# Fitting a Nanobody to a Greasy, Arginine-Lined Surface on a Vibrio Deacylase

The target is a deacylase from Vibrio, and the site in question lies mostly on its strands. It poses a mixed chemical problem. Val17, Leu35, Trp37, Leu65, Leu67 and Ile85 offer a greasy surface, while Arg21, Arg75 and Arg83 set positive charge among them. A good binder must bury the first group and satisfy the second. Everything reported here, structures and outcomes alike, was computed by a model rather than measured at the bench.

Target sequence: MRAVVEVESLLFEGKEVTSIRAITGGFYRPQVELLQWVKEGDLLSVQTDAFGREVRRYLAPREGLVLSLNVEPMRATGALIVRLIH

The binder is a nanobody, numbered sequentially along the chain shown rather than by an antibody scheme.

Starting binder sequence: QVQLQESGGGVVGPGGSLRLACAFSGRYSSDLVIAWFRQTPGEERDFVAAILFSGGNTSYGDFVEGRFTITRDNAKNTVNLQMNFLKPEDTADYYCAAIEILSEDGFDFYWGQGTQVTVSS

Predicted starting complex, target first:
Amino acid sequence: MRAVVEVESLLFEGKEVTSIRAITGGFYRPQVELLQWVKEGDLLSVQTDAFGREVRRYLAPREGLVLSLNVEPMRATGALIVRLIH
Amino acid sequence: QVQLQESGGGVVGPGGSLRLACAFSGRYSSDLVIAWFRQTPGEERDFVAAILFSGGNTSYGDFVEGRFTITRDNAKNTVNLQMNFLKPEDTADYYCAAIEILSEDGFDFYWGQGTQVTVSS
């Protein structure tokens, strides 16, 4: 399942920033590291329930560099979980 | 505002080495990412390497295969890309970029002018 709560694009000289945000409140485990170059379809983050069961996967919508990741695992709806620059 | 100046490009034979430098100056936040990209005519830009200026974290594109090393020189506000075992397919314009982290939701992106690397027999 591919899900993105919100995608923001900022264009600087042909570059774009994508912000991926939590669709629902929950626990979010990053699957990538800061400055990792990811490809389209790479797993970025997994949302789990309180028992650690996987609820949702968040995939990279395009190739990009990981600039931000959630530090705290508990995220409210709309909170940032991964930011990419393209 | 961040200003960037690349240097170190040139022509080398296969298996040769070059050292690219990206000097940056101006006003910026404490969180600055310096990255190298390359581009050949008619192709999309390839990610080469990046370094987080404050923490020193690094990342490399898959094609680098351990041949390139990105480092920083804090005293000179310079990021260097040491390129070893160069191949003809490394021929490209190499661009330095700076990504300034302004806030949770704010970024500025700056490009250098590029420096040409040509690997030919």

In the starting model, the binder's Val33 (CDR1) and Ser59 (CDR2) met the target's Leu35, and framework Phe47 covered Trp37 and Leu65. The long CDR3 did the rest: Ile99, Phe107 and Phe109 lay against greasy residues, and Asp105 formed salt bridges with Arg21 and Arg83. Each mutant below was built from the running best at that point.

**Mutant 1.** Three CDR3 changes came together: glycine 106 to aspartate, phenylalanine 107 to leucine and phenylalanine 109 to leucine. Gly106 had made no steady contact; Phe107 had lain against the target's Val17, Leu67 and Arg83, and Phe109 against Lys15 and Ile85. The note on this triple change is a predicted improvement in affinity, and it became the running best. The binder shifted on the target, with Leu107 now against Arg83, Leu109 against Glu16 and Ile85, and Asp106 just grazing Arg83. Leucine is greasy but smaller than phenylalanine, which may have eased the fit, though the three effects cannot be separated.

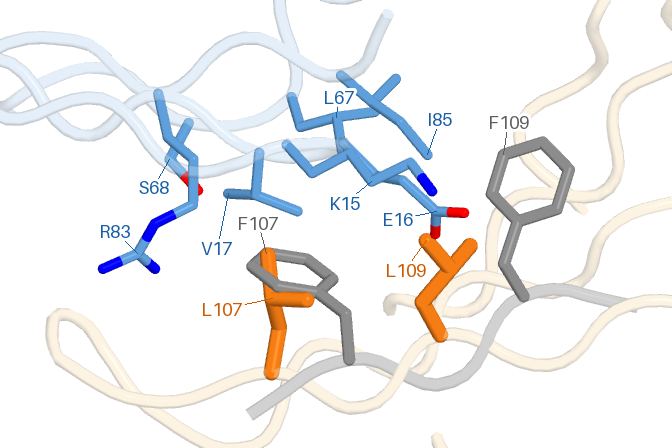
Phenylalanine 109 to leucine and phenylalanine 107 to leucine, with the old side chains gray, the new ones orange and the target's residues, including Val17, Arg83 and Ile85, blue. In every panel, a dashed line is a polar contact in that particular model; the text goes by what most predictions agree on, which may be fewer bonds.

**Mutant 2.** The next changes were serine 59 to tyrosine, aspartate 105 to serine and leucine 109 to glutamate. Ser59 had hydrogen-bonded to the backbone of the target's Leu35 and rested on its side chain, Asp105 had held a salt bridge with Arg21, and Leu109 had touched Glu16 and Ile85. Together the changes were predicted to weaken binding greatly, and the running best stayed. The model found no placement firm enough for new contacts to be read. One likely contributor is the acid at 109, introduced where the target offers greasy Ile85 and acidic Glu16.

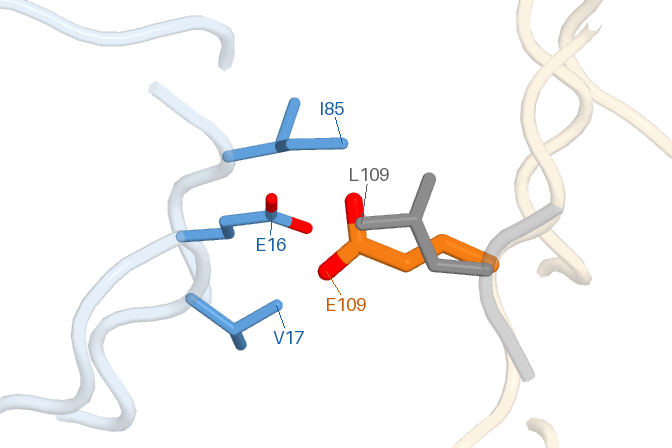
Leucine 109 to glutamate, laid onto the earlier design's pose, near the target's Glu16, Val17 and Ile85.

**Mutant 3.** A single change followed in CDR1, valine 33 to isoleucine. Val33 had sat against the target's Leu35. Under this change the predicted affinity moved upward, and isoleucine was carried forward. Ile33 kept the contact with Leu35. Elsewhere, the backbones of Ser103 and Glu104 gained hydrogen bonds to Arg83 and Arg21 respectively, and Leu107 reached Phe12, while Phe37 let go of His86. Isoleucine's slightly larger greasy surface probably suits leucine better.

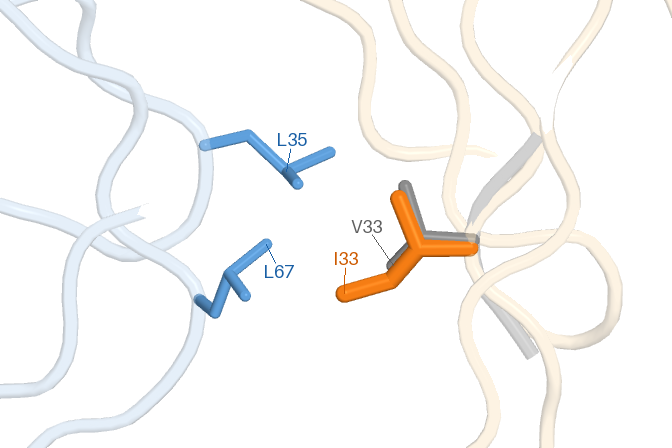
Valine 33 to isoleucine, beside the target's Leu35 and Leu67.

**Mutant 4.** In CDR3, isoleucine 101 was changed to leucine. Ile101 had rested on the target's Leu67. In summary, this was a neutral change by prediction, about level with the running best, which was kept. Leu101 only grazed Leu67, and the contacts gained in the previous mutant disappeared. Since the two side chains are equally greasy, a small effect is unsurprising, but the contacts do not explain why those losses cost so little.

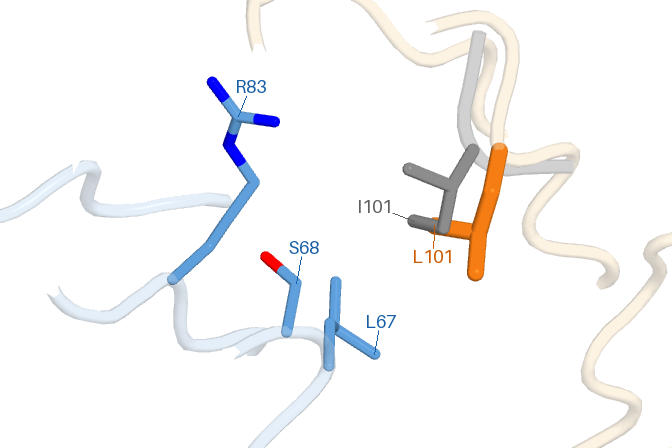
Isoleucine 101 to leucine, near the target's Leu67, Ser68 and Arg83.

**Mutant 5.** Leucine 52 to phenylalanine, serine 103 to asparagine and leucine 107 to methionine were made together. Leu52 had only grazed the target's Leu34 and Leu35, Ser103 had hydrogen-bonded to Arg83 through its backbone, and Leu107 had touched Phe12, Val17 and Arg83. The model assigned this variant a loss in affinity, and it was set aside. Phe52 did settle on Leu34 and Leu35, and Met107 reached Val17, Leu67 and Arg83. However, Asn103 merely brushed Arg83, and Glu104 lost its backbone hydrogen bond to Arg21. Fewer hydrogen bonds to the arginines may have outweighed the added greasy contact.

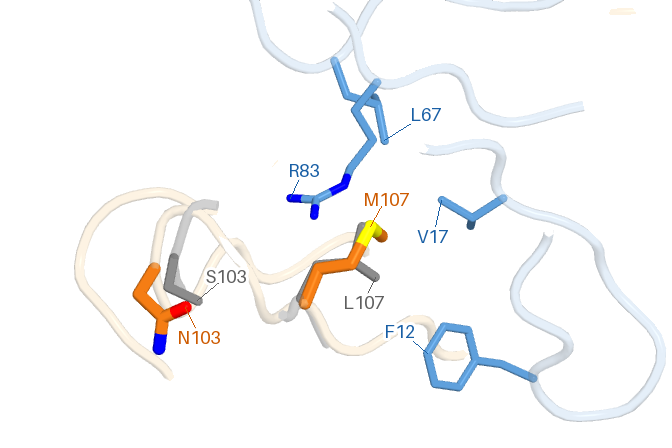
Leucine 107 to methionine and serine 103 to asparagine, near the target's Phe12, Val17, Leu67 and Arg83.

**Mutant 6.** Serine 59 to tyrosine returned, now with aspartate 105 to glutamate and leucine 107 to aspartate. In the running best, Ser59 bonded to the backbone of the target's Leu35, Asp105 paired with Arg21, and Leu107 lay against Phe12, Val17 and Arg83. In the model, the trio rendered the binder far less sticky toward the target, and the running best stood. No dependable placement emerged, so the new contacts are unknown. A charged side chain at 107 would sit poorly beside Phe12 and Val17, but the blame cannot be assigned to one change.

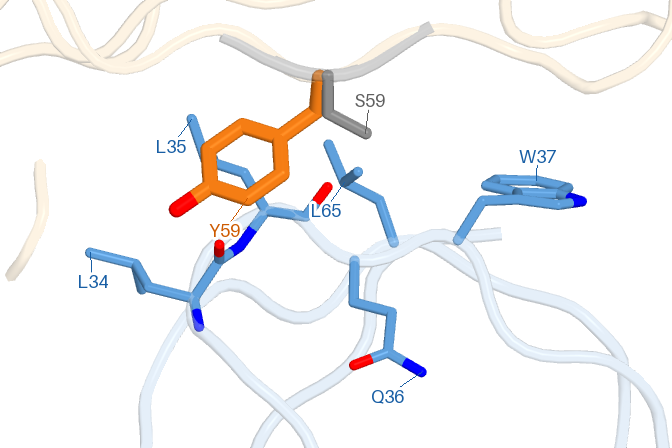
Serine 59 to tyrosine, laid onto the earlier design's pose, near the target's Leu34, Leu35, Trp37 and Leu65.

**Mutant 7.** Isoleucine 99 to methionine, glutamate 104 to serine and aspartate 105 to glutamate were combined. Ile99 had covered the target's Leu67 and Ile85. Glu104 had made backbone hydrogen bonds to Arg21 and Arg83, a salt bridge with Arg75 and a contact with Leu80, while Asp105 had paired with Arg21. The note on this trio is a predicted weakening of affinity, and it was not kept. The binder shifted; Met99 held both greasy contacts and Glu105 kept its salt bridge, but Ser104 barely met Arg83. Loss of the negative charge at 104 is a plausible cause, since serine cannot replace the salt bridge with Arg75.

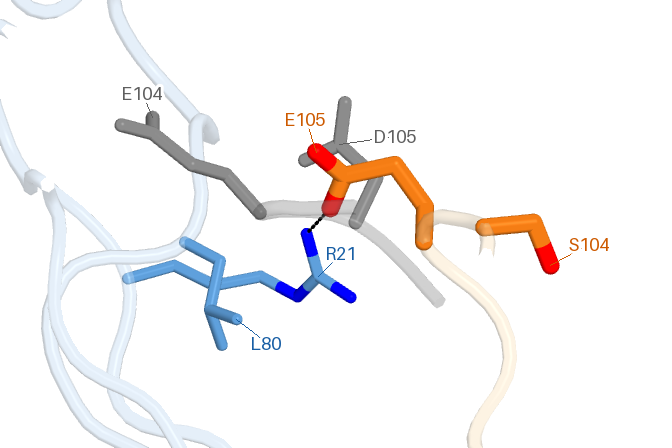
Glutamate 104 to serine and aspartate 105 to glutamate, with the old binder laid onto the new pose, near the target's Arg21 and Leu80.

**Mutant 8.** Asparagine 57 to arginine, leucine 107 to phenylalanine and leucine 109 to glutamine came next. Asn57 had grazed the target's Leu35, Leu107 had touched Phe12, Val17 and Arg83, and Leu109 had lain against Phe12, Lys15 and Ile85. Together, the changes were expected to weaken binding to the target, and the running best remained. Arg57 won a salt bridge with the target's Glu33 and contacts with Leu34 and Leu35. Phe107 kept Val17 and Arg83, but Gln109 met only Gly14. Polar glutamine probably made a poor substitute for leucine beside Ile85.

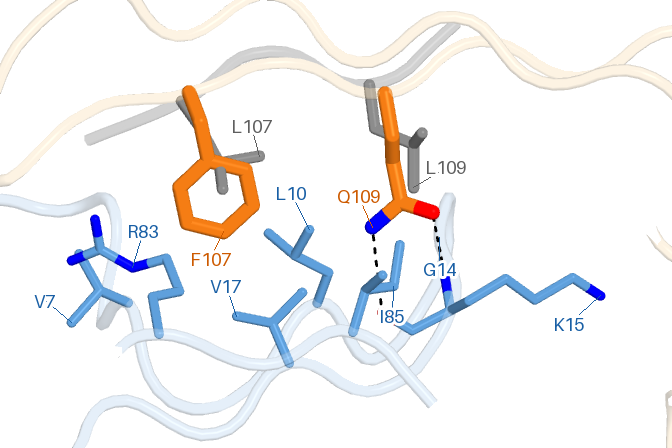
Leucine 109 to glutamine and leucine 107 to phenylalanine, near the target's Gly14, Val17, Arg83 and Ile85.

**Mutant 9.** Isoleucine 33 to leucine, isoleucine 101 to phenylalanine and leucine 109 to glycine were made at once. Ile33 had rested on the target's Leu35, Ile101 on Leu67, and Leu109 on Phe12, Lys15 and Ile85. Under these changes the predicted affinity moved sharply downward, and none was kept. The binder shifted. Leu33 and Phe101 retained their partners, but Gly109 offered only a backbone hydrogen bond to Phe12. The missing greasy side chain at 109 may explain part of the loss.

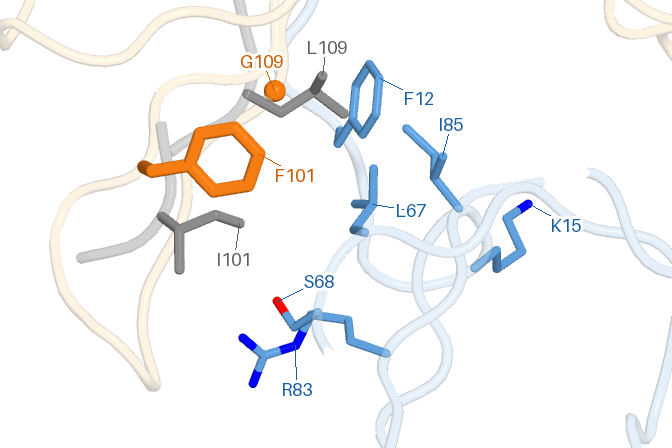
Leucine 109 to glycine and isoleucine 101 to phenylalanine, near the target's Phe12, Lys15, Leu67 and Ile85.

**Mutant 10.** Glutamate 100 was changed to aspartate, one acid for a slightly shorter one. Glu100 had made no steady contact with the target. In summary, the model called this an improvement, and aspartate 100 joined the running best. Asp100 also touched nothing steadily, and Leu107 lost its contact with Phe12. The contacts do not explain the gain.

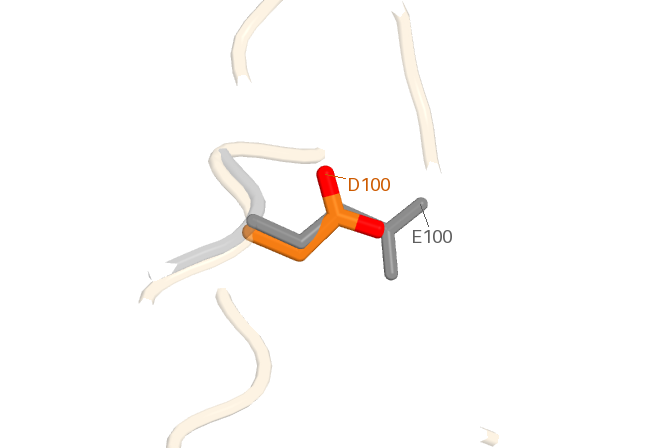
Glutamate 100 to aspartate, with no target residue close enough to be drawn.

**Mutant 11.** Three CDR3 changes were tested: serine 103 to phenylalanine, aspartate 105 to tryptophan and leucine 107 to tyrosine. Ser103 had hydrogen-bonded to the target's Arg83 through its backbone, Asp105 had paired with Arg21, and Leu107 had lain against Val17 and Arg83. This variant was modelled as a loss in affinity, so the running best held. Tyr107 kept its predecessor's partners, Phe103 grazed Arg83, and Trp105 brushed Arg21, Arg75, Leu80 and Arg83. Tryptophan is uncharged and cannot replace aspartate's salt bridge, which may account for some of the loss.

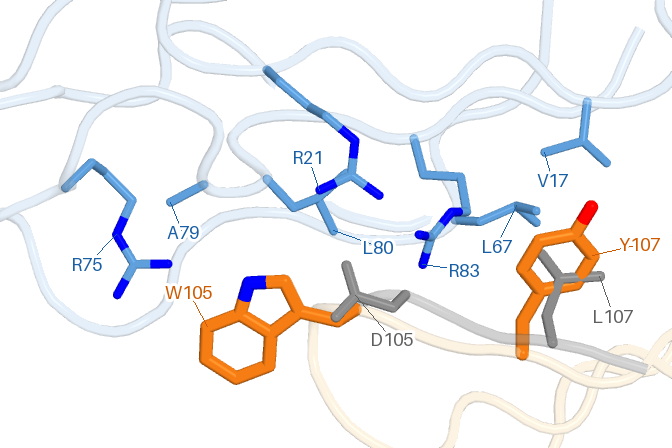
Aspartate 105 to tryptophan and leucine 107 to tyrosine, near the target's Val17, Arg21, Arg75 and Arg83.

**Mutant 12.** Leucine 52 to glycine, asparagine 57 to lysine and isoleucine 101 to leucine were combined. Leu52 and Asn57 had each grazed the target's Leu35, and Ile101 had rested on Leu67. The trio was predicted to leave the binder much less sticky toward the target, and it was dropped. Lys57 formed a salt bridge with the target's Glu33, while Gly52 still grazed Leu35 and Leu101 grazed Leu67 and Ser68. Glycine's lack of a side chain may have cost greasy cover, but the contacts show little that accounts for so large a drop.

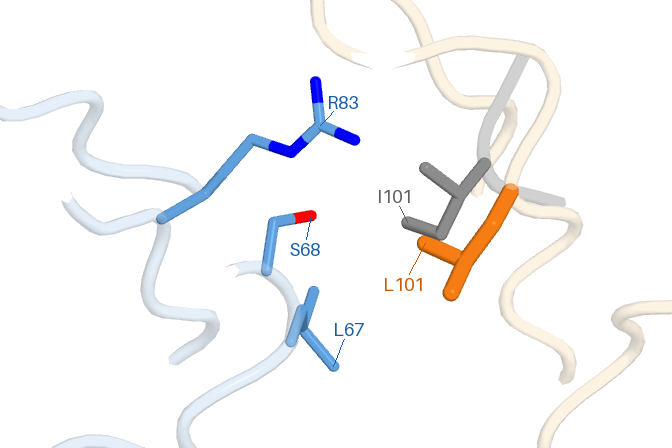
Isoleucine 101 to leucine, made alongside two CDR2 changes, near the target's Leu67, Ser68 and Arg83.

**Mutant 13.** Isoleucine 101 to leucine was then made alone in the current background, which now carried Asp100. Ile101 again lay against the target's Leu67. The note this time is a predicted weakening of affinity, and isoleucine was retained. Leu101 still rested on Leu67, so the contacts do not explain the loss, nor why the same change had been neutral before.

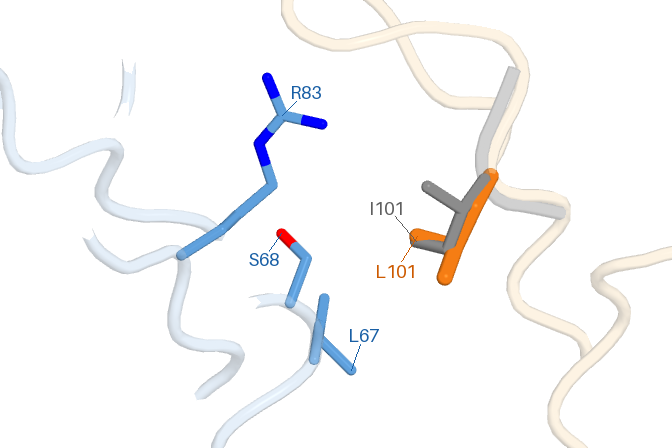
Isoleucine 101 to leucine as a single change, near the target's Leu67, Ser68 and Arg83.

**Mutant 14.** Alanine 50 to phenylalanine, isoleucine 101 to leucine and aspartate 105 to arginine came together. Ala50 had grazed the target's Leu35 and Leu65, Ile101 had touched Leu67, and Asp105 had paired with Arg21. The combination was predicted to weaken binding severely, and the running best stayed. No trustworthy placement was found. Putting arginine at 105, opposite the target's Arg21, would set like charges against each other, a probable contributor.

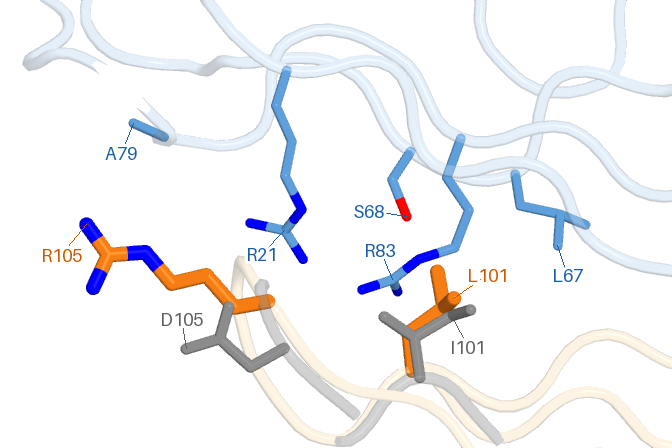
Aspartate 105 to arginine and isoleucine 101 to leucine, laid onto the earlier design's pose, near the target's Arg21, Leu67 and Arg83.

**Mutant 15.** Leucine 107 was changed to glycine on its own. Leu107 had covered the target's Val17 and Arg83. Under this change the predicted affinity moved far downward, and leucine was kept. Gly107 made no steady contact; Ile101 also left Leu67, though its backbone gained a hydrogen bond to Ser68, and Glu104 lost Leu80. Without a side chain, position 107 could no longer cover the surface, the likely root of the loss.

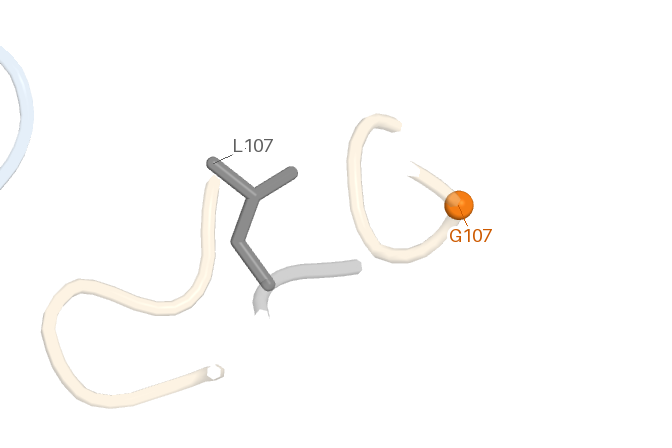
Leucine 107 to glycine, with the old binder laid onto the new pose and no target residue close enough to be drawn.

**Mutant 16.** Isoleucine 33 was changed to tryptophan. In the running best, Ile33 touched both Leu35 and Leu67 of the target. In summary, the model judged this a severe setback, and isoleucine stayed. Trp33 kept Leu35 but lost Leu67, as did neighboring Ile101. Tryptophan is probably too bulky here.

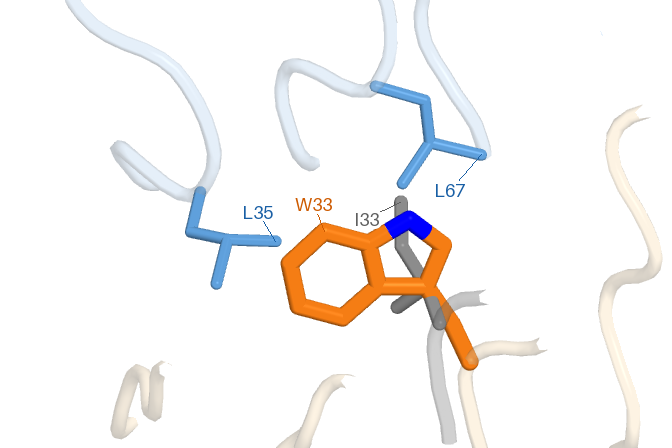
Isoleucine 33 to tryptophan, near the target's Leu35 and Leu67.

**Mutant 17.** Isoleucine 33 was changed instead to methionine. The side chain it replaced lay, as before, against the target's Leu35 and Leu67. The variant was modelled as a loss in affinity, and the change was not adopted. Met33 held both leucines, but Ile101 lost Leu67 and the backbone of Ser103 lost its hydrogen bond to Arg83. Greasiness alone therefore seems insufficient at 33; the shape of the side chain probably matters too.

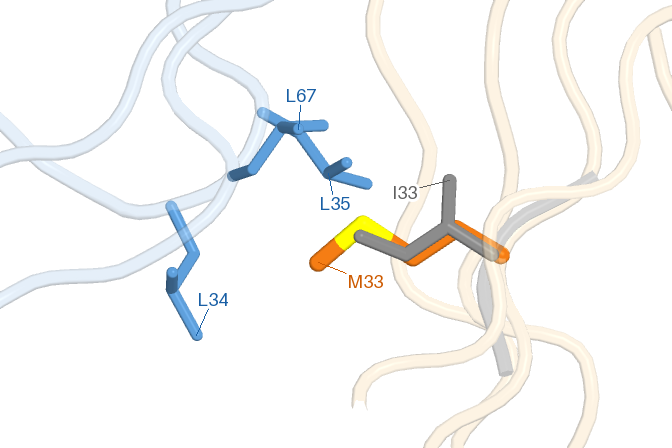
Isoleucine 33 to methionine, near the target's Leu34, Leu35 and Leu67.

The overall best was thus the mutant 10 design, which carries isoleucine 33, aspartate 100, aspartate 106, leucine 107 and leucine 109. It was predicted to bind far better than the starting design, with moderate confidence in its modelled interface.

Final binder sequence: QVQLQESGGGVVGPGGSLRLACAFSGRYSSDLIIAWFRQTPGEERDFVAAILFSGGNTSYGDFVEGRFTITRDNAKNTVNLQMNFLKPEDTADYYCAAIDILSEDDLDLYWGQGTQVTVSS

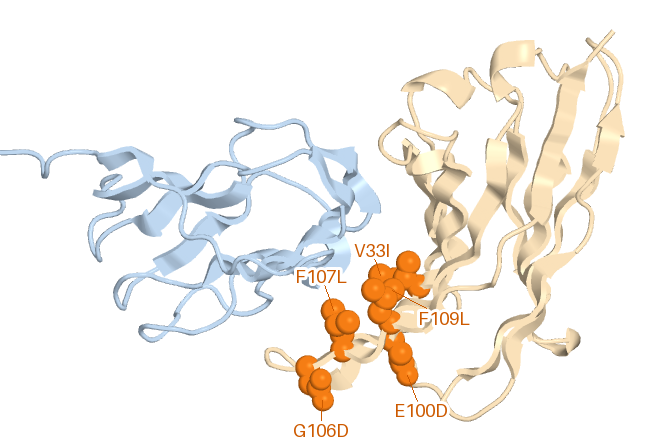
The whole final complex, with the target pale blue, the binder pale orange and the side chains that differ from the start shown as orange spheres.

**What this target wants from a binder**

The predictions favor a greasy core edged with acid. At position 33, isoleucine did best against the target's Leu35 and Leu67: valine was weaker, and methionine and tryptophan each lost ground alone. At 107, a medium-sized greasy side chain is favored over Val17 and Arg83. Glycine alone was very costly there, while methionine, phenylalanine, tyrosine and aspartate all appeared in losing combinations. Leucine at 109 is favored beside Ile85, though glutamate, glutamine and glycine were tested only in company. Isoleucine at 101 is the safer choice over Leu67, as leucine ranged from neutral to harmful.

Around that core, the target's arginines call for negative charge. Asp105 pairs with Arg21 and Glu104 with Arg75, and every mutant that altered either one lost, always alongside other changes. A glutamate at 105 kept the salt bridge, so its own effect remains open. Ser59, which bonds to the backbone of Leu35, is best left small, since tyrosine there twice accompanied large losses. New salt bridges from position 57 to the target's Glu33 did not rescue the mutants that carried them. The things to avoid, then, are bulk at 33, a bare backbone at 107, and, more tentatively, polar or charged groups at 109 and positive charge at 105. The benefit of aspartate 100 is a reminder that some predicted gains have no visible contact behind them.